The starting design was a 123-residue nanobody, modeled with its three CDR loops against a largely helical LuxR-family transcriptional regulator from Paenibacillus larvae. All structures here are models, so every effect on binding is a prediction rather than a measurement.

Target sequence: MYTTALFEKLSERETKLLCLLACGYNDKEIAHQLFISRRRVGEIISNLKQKLDVSTRVGLGIIAYHLHLIELQDMKRKSQMASENES

Starting nanobody: QVQLQESGGGLVQPGGSLRLSCAASGDIPIGLAAGWYRQAPGHQRELVAVKRALHSPEYTESVKGRFTISRDNARKMVYLQMNSLKPEDTAVYYCNAESLRVRGPRARFEYYWGQGTQVTVSS

In silico complex, binder last:
């Protein structure tokens, strides 16, 4: 179980980036959606890993789901639309 | 479509209690933020309580210690327990939520509002 100290005050931008990452958006897509540079996306991801005490993007995604920040259906919608576009 | 629906309002005497409920429909989580606002006649809508993901609940000063916001994320429910009610708490109470909406390659962080539920505190 995560403590409040481990989840101590993510900024609104950090939380939104975490949601997008967990739904499968890549750094380019995240940068576009949040109107920031790709470099800034990388910095925020590094901060999230540190603050949430995980070493991987997969870990970030698991935490986002565990905290009910996203639903599996949101991840499925992202994947479904990508498959349809590729055909 | 995402809909928020409030319930639990009504008429209560000063010092009484009410529990407001807010149900979210559809497949949208209420995980980013959920809150309650109120509007009395002749006044602007004001924040009452908000629970942001990963943060302690925040309350307007006039309700601290009397009102408690809580969330049941699995049931997509938000609650406002209102104790020691005063005539000044009379208002229409609105549920609000912020969530991510995924539309293929696009996503938006959207705010959703309920229709409101009347709370009247009078003797």
């Amino acid at each position: 179980m995560y403590t409040t100290a481990l989840f101590e005050k993510l900024s609104e931008r950090e939380t939104k980036l975490l949601c997008l990452l967990a739904c499968g958006y890549n750094d380019k897509e995240i940068a576009h959606q949040l109107f920031i540079s790709r470099r800034r996306v990388g910095e925020i991801i590094s901060n999230l890993k540190q603050k949430l005490d995980v070493s991987t993007r997969v870990g970030l995604g698991i935490i986002a789901y565990h905290l009910h920040l996203i639903e599996l259906q949101d991840m499925k919608r992202k994947s479904q639309m990508a498959s349809e576009n590729e055909s | 479509q995402v809909q928020l629906q409030e319930s639990g309002g009504g008429l209560v005497q000063p010092g009484g209690s009410l529990r407001l409920s807010c149900a979210a429909s559809g497949d949208i989580p209420i995980g980013l933020a959920a809150g309650w606002y109120r509007q009395a006649p002749g006044h602007q809508r004001e924040l009452v309580a908000v629970k942001r993901a990963l943060h302690s609940p925040e309350y307007t000063e006039s309700v601290k210690g009397r009102f408690t916001i809580s969330r049941d994320n699995a049931r997509k429910m938000v609650y406002l327990q209102m104790n020691s009610l005063k005539p000044e708490d009379t208002a229409v109470y609105y549920c609000n939520a912020e969530s991510l909406r995924v539309r293929g390659p696009r996503a938006r962080f959207e705010y959703y509002w309920g229709q409101g539920t009347q709370v009247t505190v009078s003797s």

Numbering runs sequentially along each chain and follows no antibody scheme. In CDR1, Asp27 formed a salt bridge with target Arg77, Pro29 lay against target Leu69, Ile70 and Glu71, and Leu32 met target Cys19. In CDR2, Leu54 rested on the target's Phe7, Leu10 and Leu67, while His55 hydrogen bonded to the backbone of that leucine at position 10. In CDR3, Glu98 paired with target Lys16, Leu100 and Phe109 covered target Cys19 and Leu20, and the stretch from Val102 to Ala107 ran past target Tyr25. This design was the first incumbent, the best so far, from which each mutant was made and against which it was judged.

The first mutant, F109G, was inferior by the score. The binder's Phe109 had spread its ring over Lys16, Cys19 and Leu20 on a target helix. With glycine there, the complex could not be modeled reliably. Removing the side chain probably uncovered a nonpolar patch and may also have loosened CDR3.

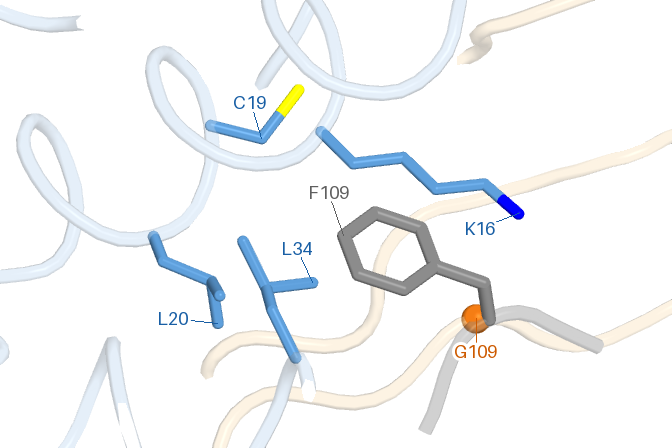
F109G laid onto the earlier pose near target Lys16, Cys19 and Leu20, with the old side chain gray, the new residue orange and the target's residues blue. Throughout, dashed lines are the polar contacts of just the one model drawn; the text counts only contacts that most of the models share.

Combining I28K with F109V was predicted to weaken binding. Ile28 in CDR1 had only grazed target Glu71, and no dependable pose emerged to show whether a lysine could pair with it. Valine is hydrophobic but may be too short to replace the Phe109 ring, although either substitution could have been responsible.

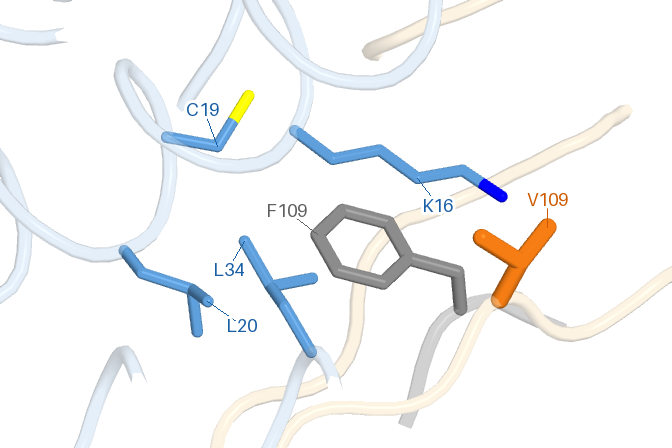
F109V superposed on the earlier pose, beside target Lys16, Cys19, Leu20 and Leu34.

The CDR3 pair R103S and R106P scored as inferior to the incumbent. Arg103 had made only glancing contact with target Tyr25, while Arg106 had hydrogen bonded to it through its backbone. The mutant's placement was uncertain. Proline lacks an amide hydrogen and restricts the backbone, so it may have disturbed the loop, but its effect was not separated from the serine's.

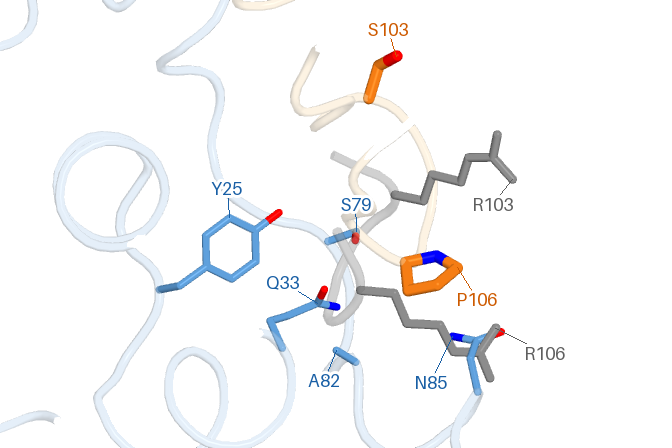
R103S and R106P, with target Tyr25, Gln33 and Ser79 among the residues drawn.

For F109Y, the prediction was weaker binding. Tyrosine keeps the ring that had covered target Lys16, Cys19 and Leu20, yet the model did not settle on a trustworthy pose. The added hydroxyl may have lacked room or a polar partner, which suggests that being aromatic was not enough here.

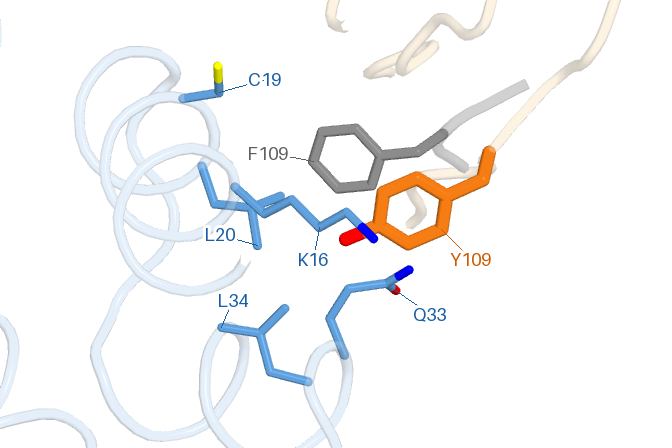
F109Y near target Lys16, Cys19, Leu20, Gln33 and Leu34.

A mutant carrying R106H and A107S was inferior by the score. Both CDR3 positions had engaged target Tyr25, Arg106 through a backbone hydrogen bond and Ala107 through packing. Serine makes that small nonpolar contact more polar, and histidine is shorter and mostly uncharged, but without a reliable pose the cause remained open.

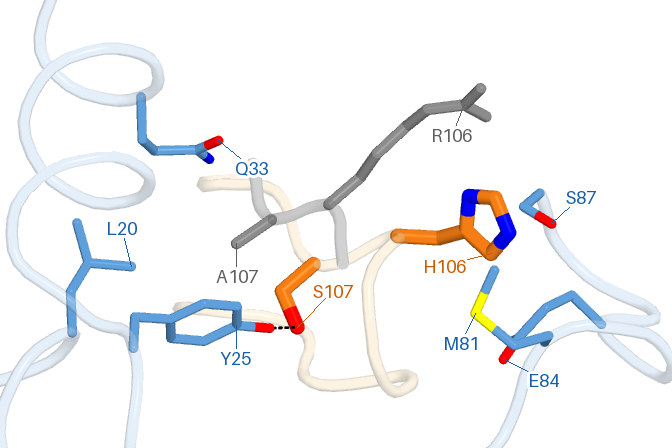
R106H and A107S, shown with target Leu20, Tyr25 and Gln33.

G104S was predicted to weaken binding. The backbone of the binder's Gly104 had hydrogen bonded to target Tyr25, and the serine mutant could not be placed with confidence. Glycine can adopt backbone angles that are costly for other residues, so even a small side chain may have strained this part of CDR3.

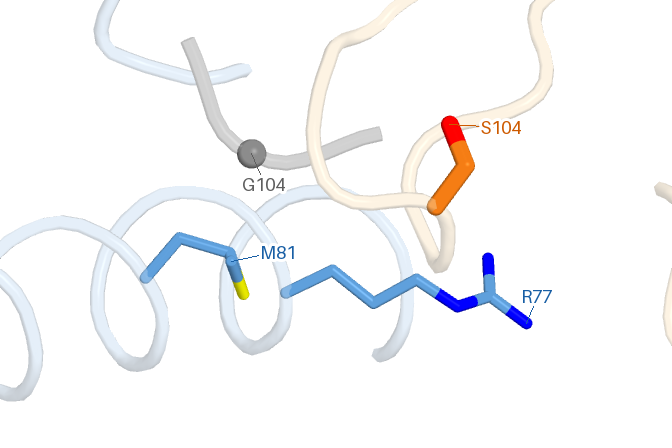
G104S laid onto the earlier pose, with target Arg77 and Met81.

L54F and S56R, made together in CDR2, were predicted to strengthen binding greatly. Leu54 had touched target Phe7, Leu10 and Leu67, whereas Phe54 reached target Leu10, Thr15, Leu18, Leu52, Leu67 and Leu69. Neither serine nor arginine at position 56 held a steady contact with the target. In CDR3, Val102 gained a backbone hydrogen bond to target Arg77.

A larger, flat side chain filling a leucine-rich pocket is the likeliest explanation, since it buries more nonpolar surface. Neither substitution was tried alone, however, so an indirect contribution from Arg56 could not be excluded. Both were carried forward in the new incumbent.

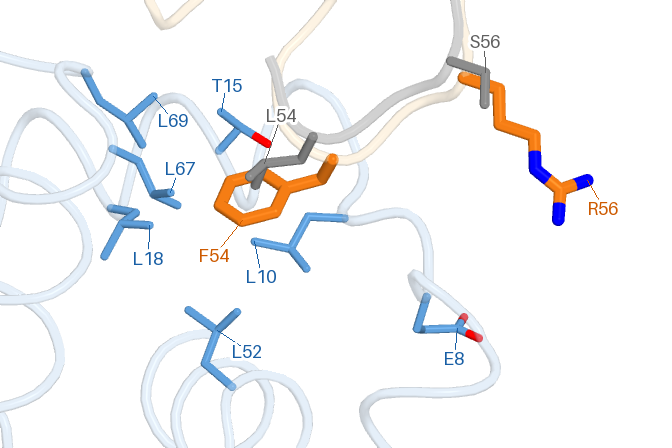
L54F and S56R, with target Leu10, Thr15, Leu18, Leu52, Leu67 and Leu69.

Adding L32I and R101H gave a mutant that was inferior by the score. The binder's Leu32 had by now come to rest on target Thr15, while Ile32 met target Cys19 and Leu69 instead. Arg101 had formed a salt bridge with target Asp74, though close to the like charge of Arg77, and His101 kept no lasting contact. Phe54 also lost target Leu18, and Val102 lost contacts with target Asp74 and Arg77. New backbone hydrogen bonds to target Tyr25 apparently did not compensate. Both the missing salt bridge and the altered packing could have contributed.

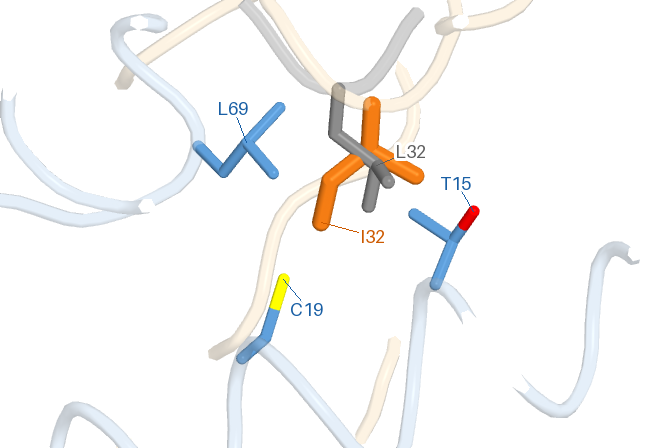
L32I beside target Thr15, Cys19 and Leu69.

F54Y was predicted to weaken binding sharply. The binder's Tyr54 touched target Phe7 and Leu67 and made a main-chain hydrogen bond with target Glu8, but it gave up the phenylalanine's contacts with Leu10, Thr15, Leu18, Leu52 and Leu69. Burying a hydroxyl among leucines costs it its hydrogen bonds to water, which plausibly kept the ring out of the pocket.

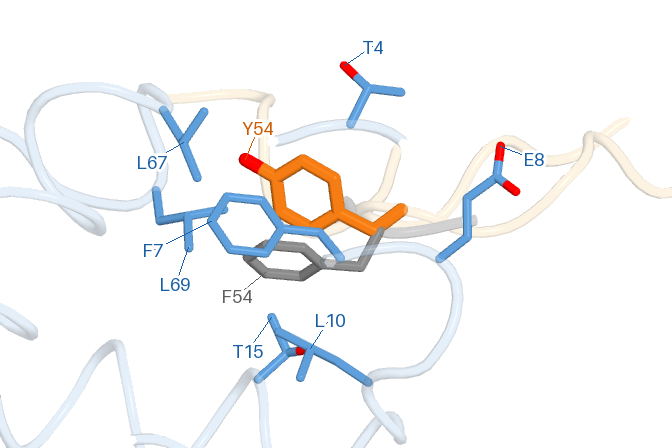
F54Y with target Phe7, Glu8, Leu10, Thr15, Leu67 and Leu69.

The combination of G31W and F54R was far inferior by the score. Gly31 in CDR1 had made a backbone-to-backbone hydrogen bond with target His68, a close approach that may leave little room for tryptophan. Arginine put a charge where Phe54 had sat among the target's leucines. No credible pose was obtained, and either change might account for that.

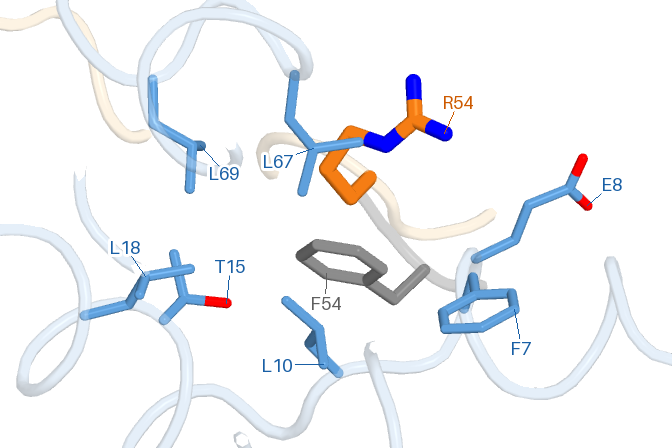
F54R near target Phe7, Leu10, Leu18, Leu67 and Leu69.

V102N, in CDR3, was superior by the score. Valine had packed against target Tyr25, Asp74, Arg77, Lys78 and Met81, with backbone hydrogen bonds to Asp74 and Arg77. Asparagine kept the backbone bond and packing with Asp74, and used its side chain to hydrogen bond to the target's main chain at Asp74 and Met75, as well as to Gln80. Nearby, the binder's Arg101 gained packing on target Asp74, and Gly104 gained a backbone hydrogen bond to target Gln80.

An amide can both donate and accept hydrogen bonds, which probably suited this polar end of a helix better than valine's methyl groups. The mutant became the incumbent, adding Asn102 to Phe54 and Arg56.

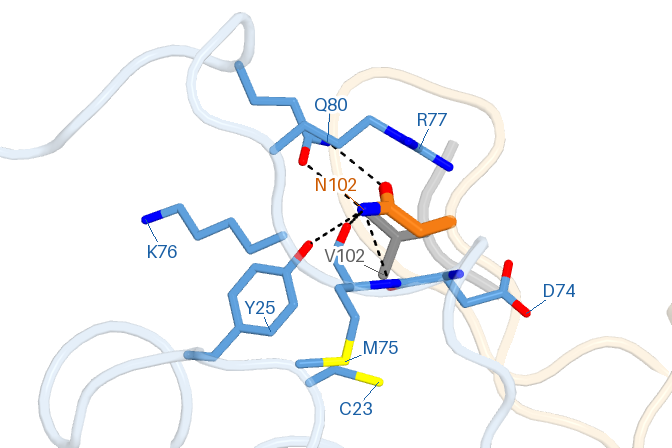
V102N with target Tyr25, Asp74, Met75, Arg77 and Gln80.

With R103Y, binding was predicted to weaken substantially. In this incumbent, Arg103 had formed a salt bridge with target Asp74 despite the nearby target Arg77, whereas tyrosine merely brushed target Met81. Asn102 lost its bond to target Met75, Arg101 lost its packing on target Asp74, and even Phe54 lost target Leu18. The arginine therefore seemed to help hold the surrounding network in place.

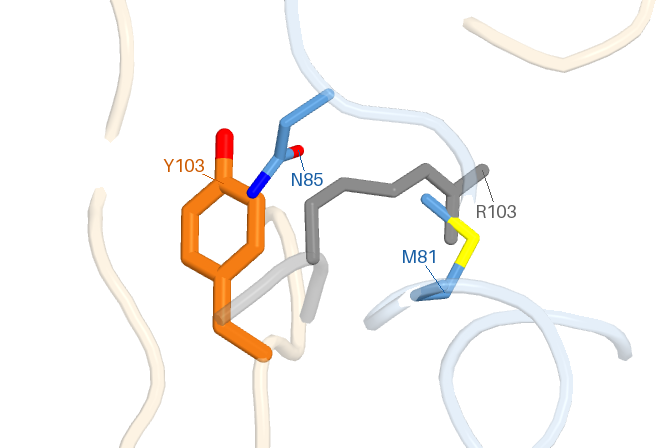
R103Y, with the old binder laid onto the new pose, near target Met81 and Asn85.

The L100H mutant was inferior by the score. Leu100 in CDR3 had covered target Cys19, Leu20 and Cys23. Histidine kept the latter two and reached target Tyr25, but left Cys19, and Ala107 lost a backbone hydrogen bond to target Gln33. A polar ring was probably a poorer match than leucine for this hydrophobic helix face.

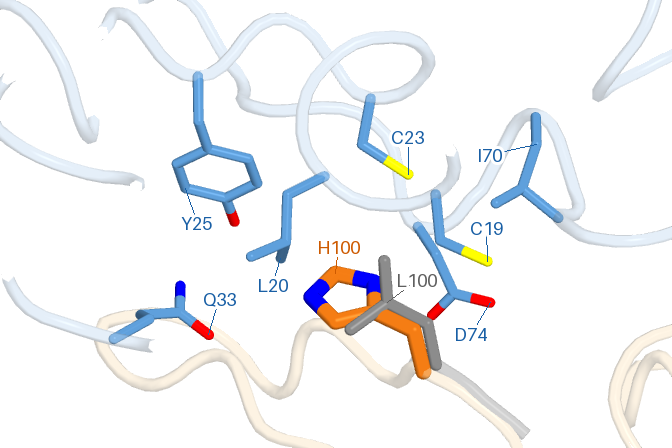
L100H beside target Cys19, Leu20, Cys23, Tyr25 and Gln33.

Pairing P29Y with F109L led to a prediction of much weaker binding. The binder's Pro29 had rested on target Ile70 and Glu71, and Phe109 on target Lys16, Cys19 and Leu20. The mutant had no dependable pose. Tyrosine replaces a compact, rigid residue with a bulky one, and leucine offers less surface than phenylalanine, but their effects could not be told apart.

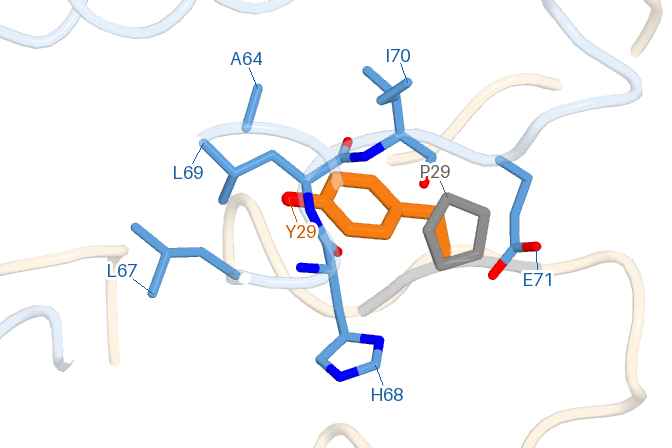
P29Y superposed on the earlier pose, near target His68, Leu69, Ile70 and Glu71.

G104F together with R106Q was far inferior by the score. The binder's Gly104 had bonded through its backbone to target Gln80, while Phe104 only skimmed target Tyr25 and Arg77. Gln106 engaged the target more than Arg106 had, packing on Gln33 and making a backbone hydrogen bond to Tyr25. However, Asn102 lost its bonds to target Met75 and Gln80, and Phe109 lost target Cys19. The loop appeared to have traded well-matched contacts for less useful ones.

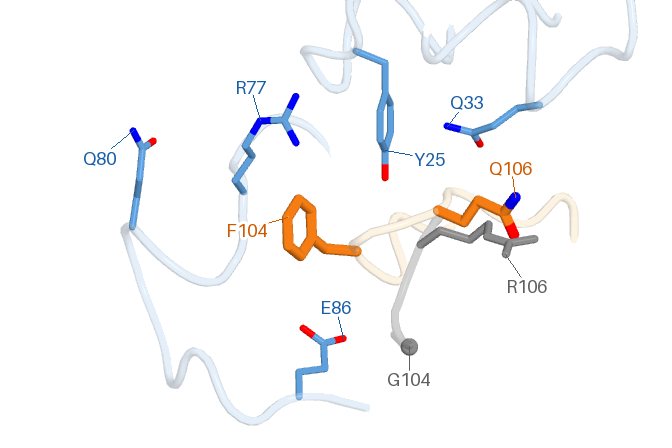
G104F and R106Q with target Tyr25, Gln33, Arg77 and Gln80.

L32W, in CDR1, was predicted to weaken binding considerably. Leucine had packed against target Thr15, beside the pocket holding Phe54, and the tryptophan mutant could not be positioned reliably. The large indole may have crowded this part of the interface.

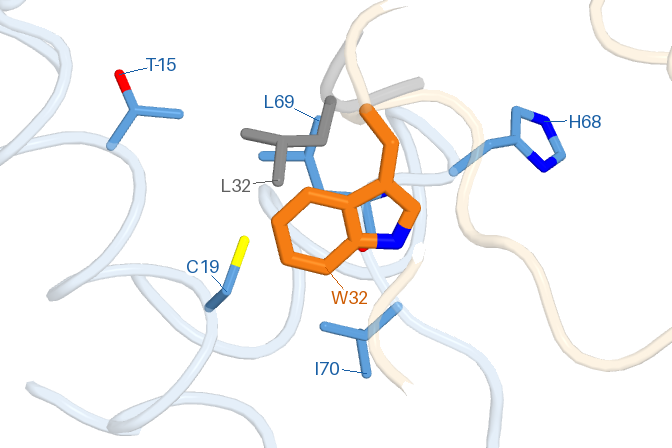
L32W laid onto the earlier pose, with target Thr15, Cys19, His68, Leu69 and Ile70.

The mutant with G104T and F109N was inferior by the score. In CDR3, Thr104 lost the glycine's backbone bond to target Gln80 and only grazed target Tyr25. Asn109 scarcely reached target Lys16 and left Cys19 and Leu20. The binder's Glu98 lost its salt bridge with target Lys16, though it also escaped the like charge of Glu12, and Leu32 left target Thr15. New packing by Pro29, Leu100 and Asn102 apparently did not offset these losses, which could not be assigned to one substitution.

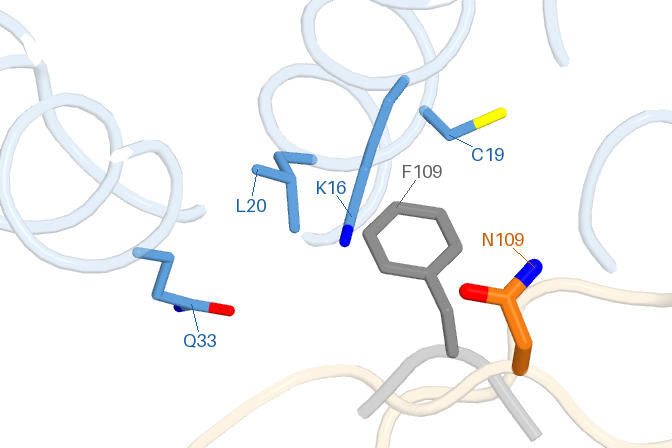
F109N near target Lys16, Cys19, Leu20 and Gln33.

The best design overall carried L54F, S56R and V102N. It was far superior to the starting nanobody by the score, and its interface was modeled with confidence.

Final nanobody: QVQLQESGGGLVQPGGSLRLSCAASGDIPIGLAAGWYRQAPGHQRELVAVKRAFHRPEYTESVKGRFTISRDNARKMVYLQMNSLKPEDTAVYYCNAESLRNRGPRARFEYYWGQGTQVTVSS

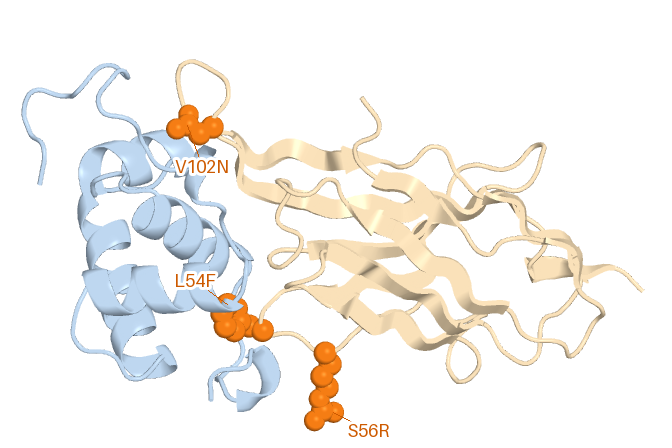
The whole final complex, with the target pale blue, the binder pale orange and the side chains that differ from the start as orange spheres.

The predictions favored a binder that met two hydrophobic regions of this target with nonpolar side chains. The pocket around target Leu10, Leu18, Leu67 and Leu69 was best served by phenylalanine at binder position 54, accompanied by Arg56, whose own role was unresolved. The helix face bearing target Cys19, Leu20 and Cys23 favored Leu100 and Phe109, with Glu98 pairing with target Lys16 alongside. The region from target Asp74 to Gln80 called for polar partners instead: a hydrogen-bonding amide at binder position 102, flanked by Arg101 and Arg103 forming salt bridges to Asp74.

The models argued against adding a hydroxyl to the ring at binder position 54 or 109, stripping the side chain from 109, putting a polar ring at 100, or replacing Arg103 with an uncharged ring. They also favored keeping glycine at 104 and avoiding great bulk at 32. On weaker evidence, from paired substitutions only, they favored leaving Pro29 and Gly31 compact where CDR1 lay against the target's loop from His68 to Glu71.